# Designing a minibinder against a MurNAc-LAA domain

A tryptophan in a loop, just beyond the end of a strand, marks this site on a MurNAc-LAA domain-containing protein from Bacillota. A structure prediction model supplied every structure and binding outcome here, and none was measured.

Target sequence: MTRTSDTAVGINDRWQKGQNEKVDAVISIHWNGGSTTANGTETYYAQTRSGDKSFAQTLQTAVVAALGTKDRGVLDDTKAAVGSLGVLRYPSGTTYPRALIEVEYITNEAALANLDYPMYEASLDFAAGVLNGLKNYFGN

Starting 77-residue binder: QDDDGPEVRRRRIEAADGDRLRVVFLVPVAGRTRRIFVEVPLVKDRDRSLPLSRALLVADPAELEEARREIEEVLAQ

The two are predicted to dock like this:
Amino acid sequence: MTRTSDTAVGINDRWQKGQNEKVDAVISIHWNGGSTTANGTETYYAQTRSGDKSFAQTLQTAVVAALGTKDRGVLDDTKAAVGSLGVLRYPSGTTYPRALIEVEYITNEAALANLDYPMYEASLDFAAGVLNGLKNYFGN
Amino acid sequence: QDDDGPEVRRRRIEAADGDRLRVVFLVPVAGRTRRIFVEVPLVKDRDRSLPLSRALLVADPAELEEARREIEEVLAQ
């Protein structure tokens, strides 16, 4: 391996530094982008880590319940516009589950306004949703 | 039951990387404290830096405020 191997090693080192203690799961939180009318929550898992789908689904279900957003479902990361999501794939060789939550479309003013109810309340609802998802995932 | 009750606690903010910040939360779930690595959006460039662009994965308002201050300190470097 040449340039591709070097790139993968660099990505692994960066993520390993950010996780200098063992972790039980990884969650990446994003704002989605698209048309001005697209809306809803979707959660990604890595196509190369199909076992993470259940983690992603548990989080998706709980977050949608907490926020009341449209349920766009769970997708593997090859369906993301960038074609793969490094946070879900690296470092390789780990067993803890990983998911990426696209909370809502930052490109849709009406959808964002639905999450702008009194300051911080949407953030607290989101946090409660994620906590419920974690409880459901690890508690079963 | 837990040291700070059942709520999420933040342990450490890792390095910022562009518009992302990495945080490890200690979450009491299913009789254990679990370490959840969270990558959080850090957007400061537009009026659309709304409450959700700040440390979204916190259940304790006091931890949310502390996370905001720590994010600001990292950005000032």

The tryptophan is target W31. At the start, the binder's third strand paired with target D24 to I29, while its second helix lay against target W31, Y120, S123 and F126. Mutations always refer to the binder, and each variant was compared with the parent, the best design up to that point.

## 1. R12H and R34Y

R12H with R34Y came out level with the parent in the prediction. Position 12 had no lasting target contact either way. On strand 3, tyrosine rested against target D24 and F138 as arginine had, suggesting that the charge was dispensable.

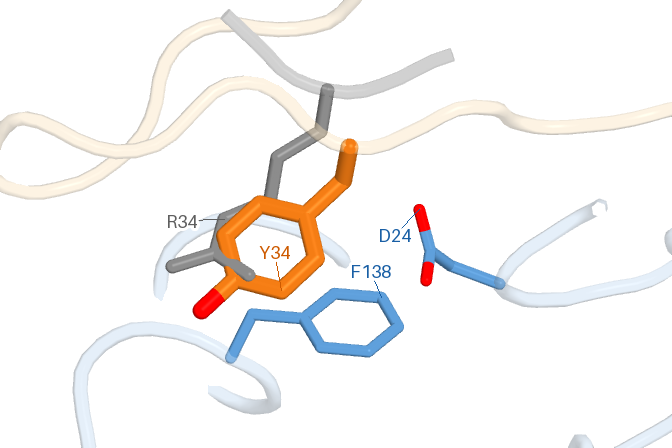
R34Y beside target D24 and F138, with the old side chain gray, the new one orange and target residues blue. In every panel, a dashed line is a polar contact in that particular model; some don't hold up in repeat predictions, and the text doesn't count them.

## 2. E14K, R54Q and L56Q

The prediction put E14K, R54Q and L56Q behind. In helix 2, R54 had hydrogen-bonded to target Y120, and L56 had covered target I29, S123 and F126. Q54 lost its contact and Q56 only grazed S123, plausibly because an amide suits this largely nonpolar surface poorly.

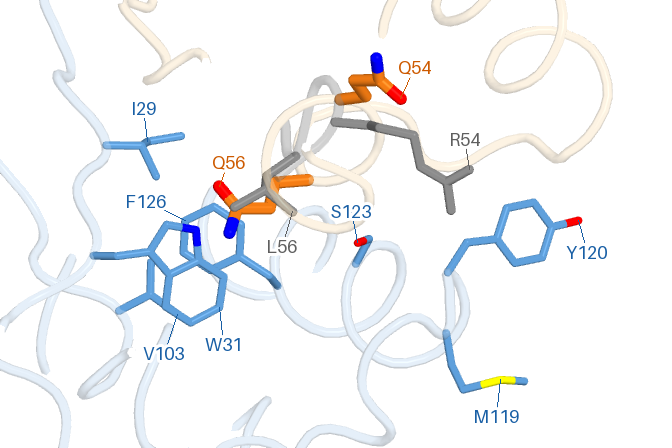
L56Q and R54Q near target I29, Y120, S123 and F126.

## 3. R12Y, R22D and L64M

Together, R12Y, R22D and L64M left the prediction about unchanged. Binder position 22, on strand 2, traded contact with target W15 for a salt bridge to target R14. Position 64, in helix 3, moved from target Y120 to L124. These exchanges may have cancelled out.

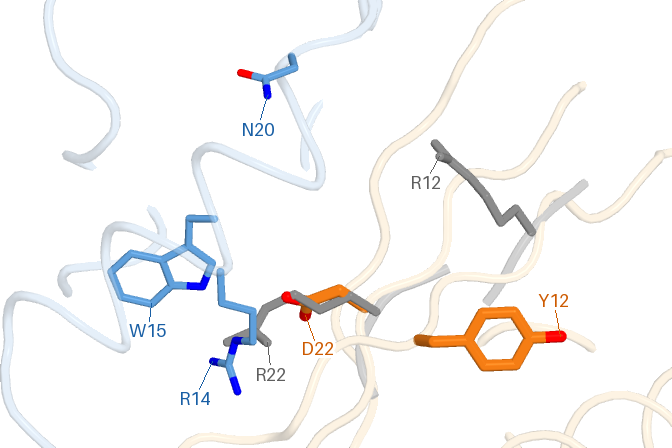
R22D and R12Y with target R14, W15 and N20.

## 4. R35I and P41S

R35I and P41S came out ahead in the prediction and were carried forward. On strand 3, I35 gave up arginine's bonds to target E21 and K22 but kept the backbone pairing with target D24. S41 added a backbone hydrogen bond with target I29. Unlike proline, serine has a backbone NH, which may have extended the pairing, although neither mutation was tested alone. The binder also resettled, bringing its R48 against target W31.

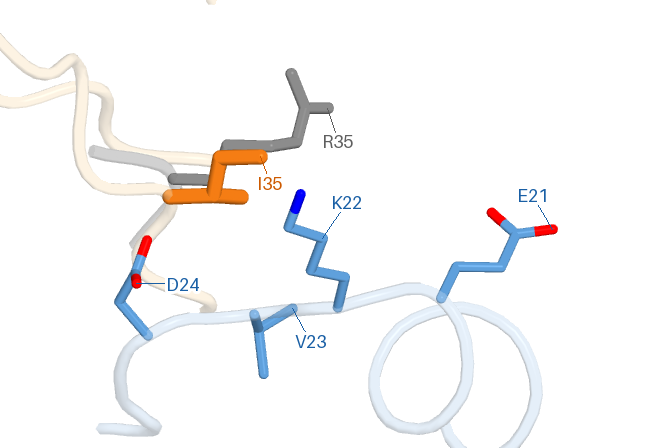
R35I alongside target E21, K22, V23 and D24.

## 5. V38F and L64F

With V38F and L64F, the design fell behind in the prediction. F38, on strand 3, reached target I27 and V130 as well as I29, while F64 held no contact. Binder R48 and S49 lost target W31, so the ring at 38 may have crowded the interface.

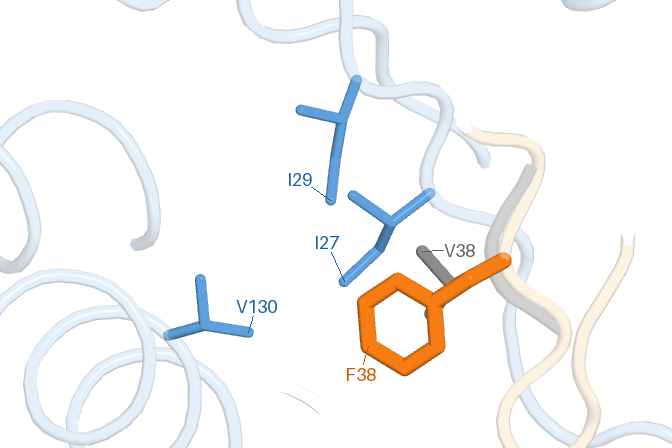
V38F among target I27, I29 and V130.

## 6. T33S and L56A

T33S plus L56A came out far behind in the prediction. Position 33 brushed target D24 before and after. L56 had lain against target I29, A127 and V130, whereas alanine scarcely reached A127. Lost hydrophobic filling was the likely cost.

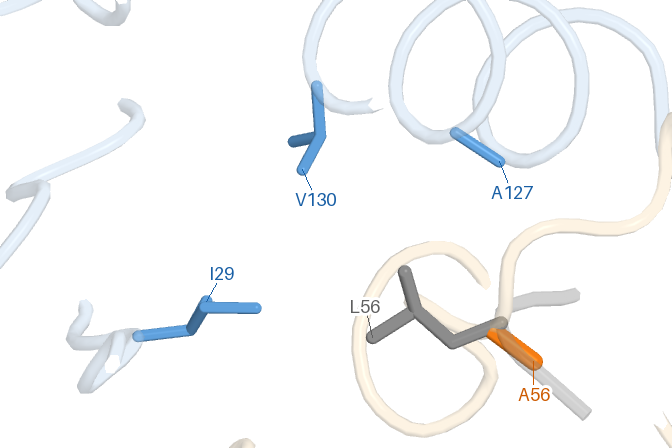
L56A facing target I29, A127 and V130.

## 7. R32K, L64T and L75V

The prediction could not separate R32K, L64T and L75V from the parent. Positions 32 and 75 stayed off the target, and T64 gave up only a marginal contact with target Y120, so there seemed little to lose.

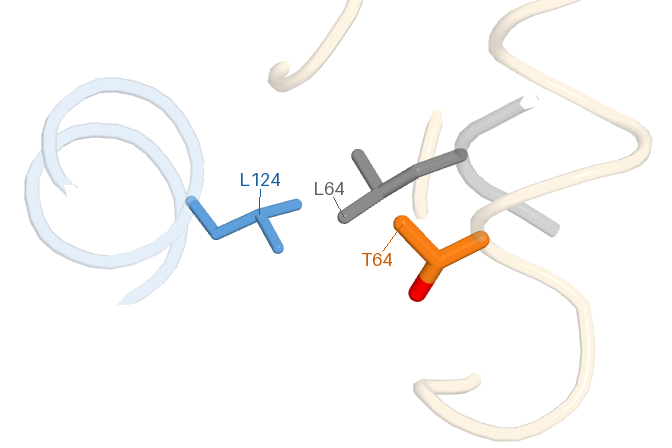
L64T near target L124, with the old binder laid onto the new pose.

## 8. R20E, R48E and Q77Y

R20E, R48E and Q77Y landed far behind in the prediction. Of the three original residues, only R48 in helix 2 had held the target, at W31 and L112. Glutamate kept neither contact, perhaps because it is shorter and lacks arginine's attraction to an aromatic face.

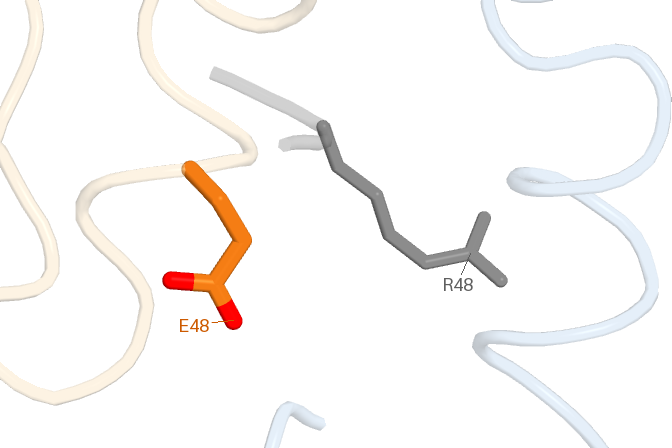
R48E, with the old binder laid onto the new pose and no target residue close enough to draw.

## 9. E14I, S49G and L52K

The variant carrying E14I, S49G and L52K finished far behind in the prediction, and could not be placed reliably. In the parent's helix 2, S49 hydrogen-bonded to target W31, and L52 sat against target W31 and F126. Glycine cannot make that side-chain bond, and lysine would probably bury a charge.

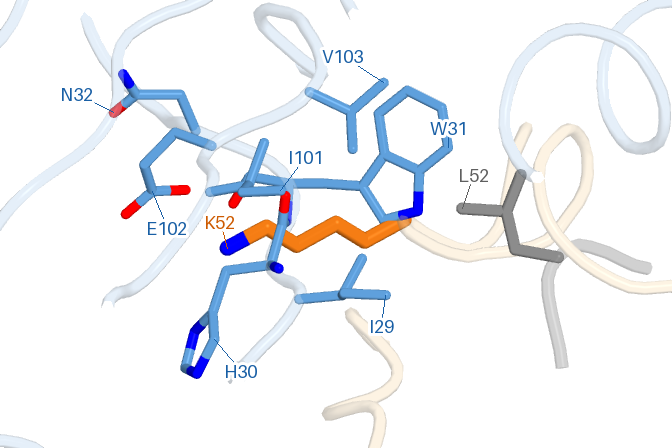
L52K near target I29, W31 and V103, with the variant laid onto the parent's pose.

## 10. D17H, E39Q and L52D

D17H, E39Q and L52D also came out far behind in the prediction, with no trustworthy placement. Binder E39 had touched target W15 and paired with target I27 and I29 through its backbone, which glutamine could still do. Aspartate at the hydrophobic position 52 was the likelier cause.

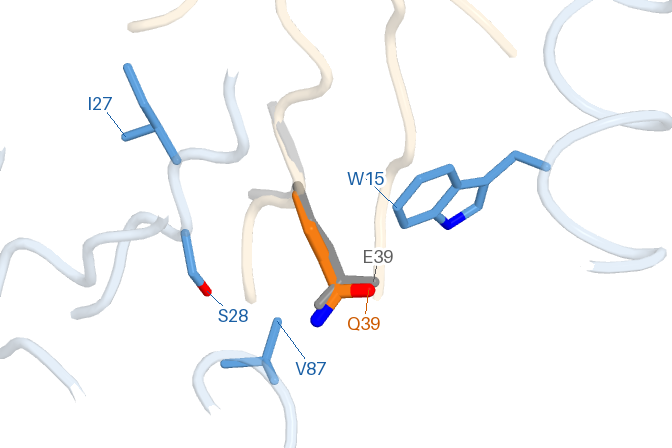
E39Q with target W15, I27, S28 and V87.

## 11. E14Y, S49Y and A55I

In the prediction, E14Y, S49Y and A55I came out behind. Binder Y14 gained target W15, and position 55 moved from target S123 to A127. However, Y49 lost the hydrogen bond to target W31, and binder R48 lost its hold too. The bulkier residues may have displaced helix 2.

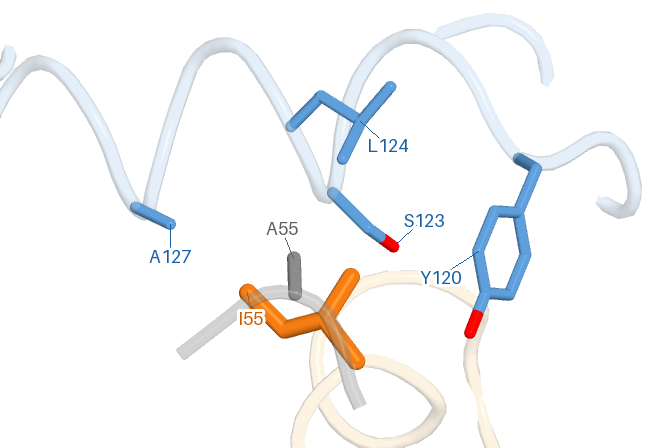
A55I beside target Y120, S123, L124 and A127.

## 12. R22Q, I35S and R48H

Combining R22Q, I35S and R48H put the design behind in the prediction. Binder Q22 lost target W15, S35 kept its backbone bonds but lost target V23, and H48 touched target I106 and L112 but not W31. Any of these losses could have contributed.

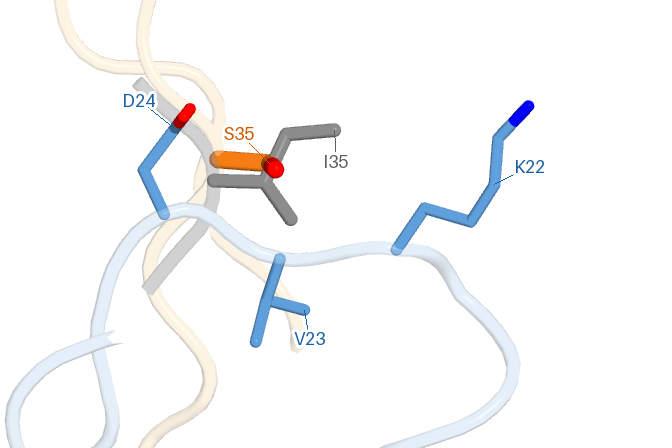
I35S next to target K22, V23 and D24.

## 13. R22W and T33N

R22W with T33N trailed the parent in the prediction. Binder W22 left target W15 and only skimmed V87, while position 33 still grazed target D24. The contacts explained little, since R22D had also left W15 in a variant that came out level.

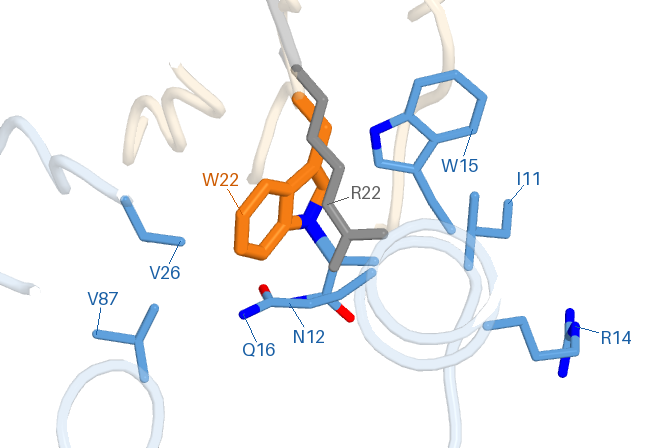
R22W near target R14, W15 and V87.

## 14. E14Y and L52S

The pair E14Y and L52S came out behind in the prediction. Binder Y14 again reached target W15, but S52 lost leucine's contacts with target W31 and F126. Serine was probably too small and polar to fill that space.

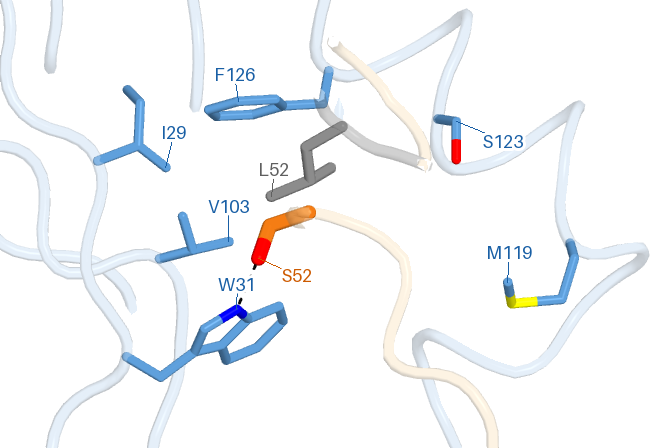
L52S facing target I29, W31 and F126.

## 15. F25I, F37V and D45S

F25I, F37V and D45S moved ahead in the prediction, giving the next parent. Binder I25 lightly touched target L134, and loop position 45 stayed against target I106. V37 kept the backbone pairing with target A25 and I27 but touched fewer residues than phenylalanine. The contacts did not explain the gain, though valine's preference for strands may have helped.

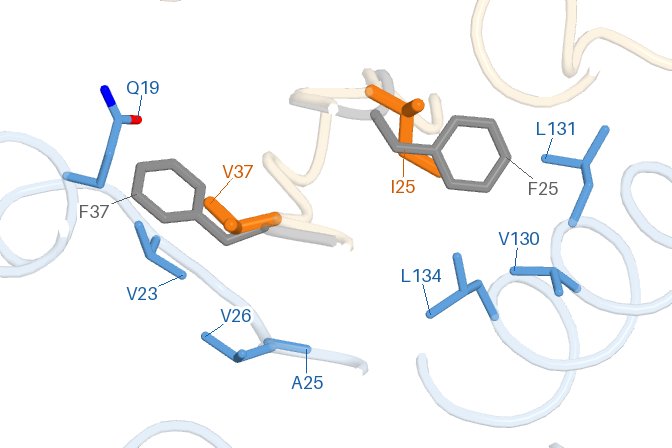
F37V and F25I with target V23, A25, V26 and L134.

## 16. L64F, I71V and L75A

The prediction placed L64F, I71V and L75A ahead, and all three were kept. In helix 3, F64 spread across target Y120, S123 and L124, where leucine had met only L124. V71 gave up target Y120 and L124, and A75 made no contact. F64 had found no partner in variant 5, so its value probably depended on its surroundings.

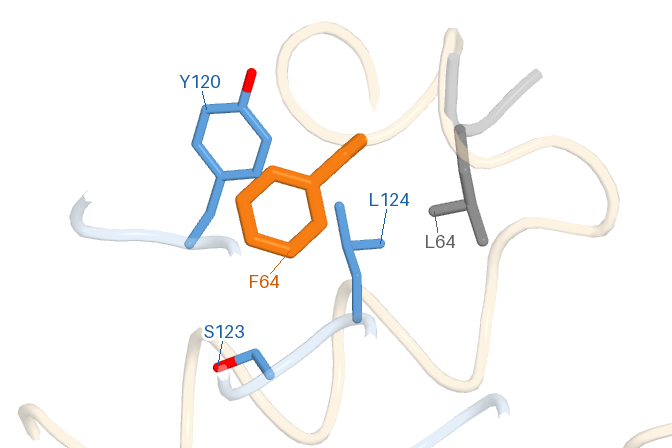
L64F against target Y120, S123 and L124, with the old binder laid onto the new pose.

## 17. V29L, V38F and L52Y

V29L, V38F and L52Y came out behind in the prediction. Binder L29 added target L134, F38 added target V130, and Y52 kept leucine's partners. Yet the binder moved, and its I36 lost target I27 and F138, suggesting that the larger side chains overfilled the interface.

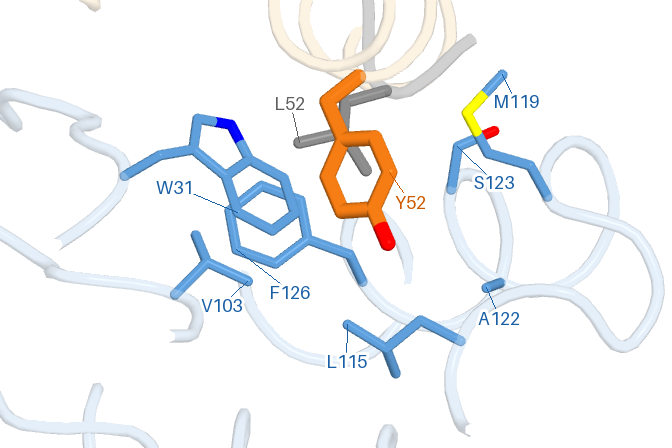
L52Y among target W31, S123 and F126.

## 18. V38L, S41D and S45D

With V38L, S41D and S45D, the design dropped far behind in the prediction. L38 kept target I27 but lost I29, D41 added a hydrogen bond to target H30, and D45 lay against target I106. A poorer fit at 38 or the two added negative charges could have been responsible.

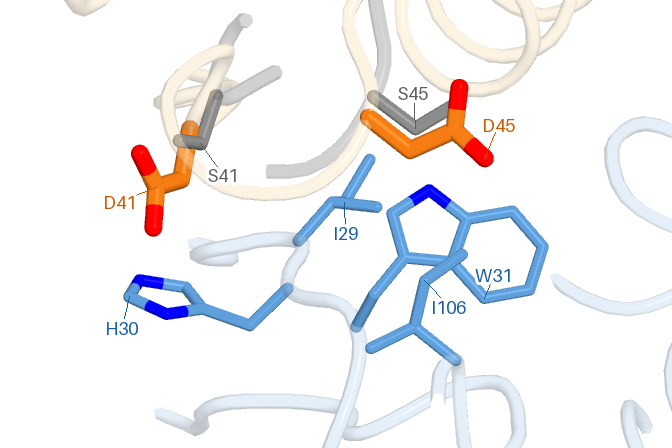
S41D and S45D near target I29, H30, W31 and I106.

## What the target wants

Variant 16 was the best overall and came out far ahead of the start, with a confidently predicted interface. It carried F25I, R35I, F37V, P41S, D45S, L64F, I71V and L75A.

Final sequence: QDDDGPEVRRRRIEAADGDRLRVVILVPVAGRTRIIVVEVSLVKSRDRSLPLSRALLVADPAEFEEARREVEEVAAQ

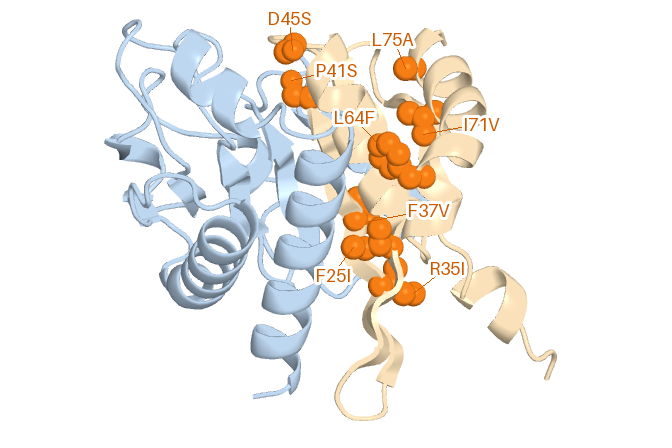
The final complex, with the target pale blue, the binder pale orange and side chains that differ from the start as orange spheres.

Mutations always came in groups, so single-position preferences remain inferences. The predictions favored a binder strand paired with target D24 to I29, with β-branched residues at 35 to 38 and serine rather than proline at 41.

In helix 2, they favored R48 against target W31 and salt-bridged to target D116, with a small hydrogen-bonding serine at 49. Leucine suited both 52, against target W31 and F126, and 56, against target A127 and V130. With 71 and 75 trimmed, phenylalanine at 64 covered target Y120 and L124.

The predictions argued against charged, polar or undersized residues at 52 and 56, extra bulk at 38, 49 and 52, and acidic residues at 48 or at 41 and 45 together.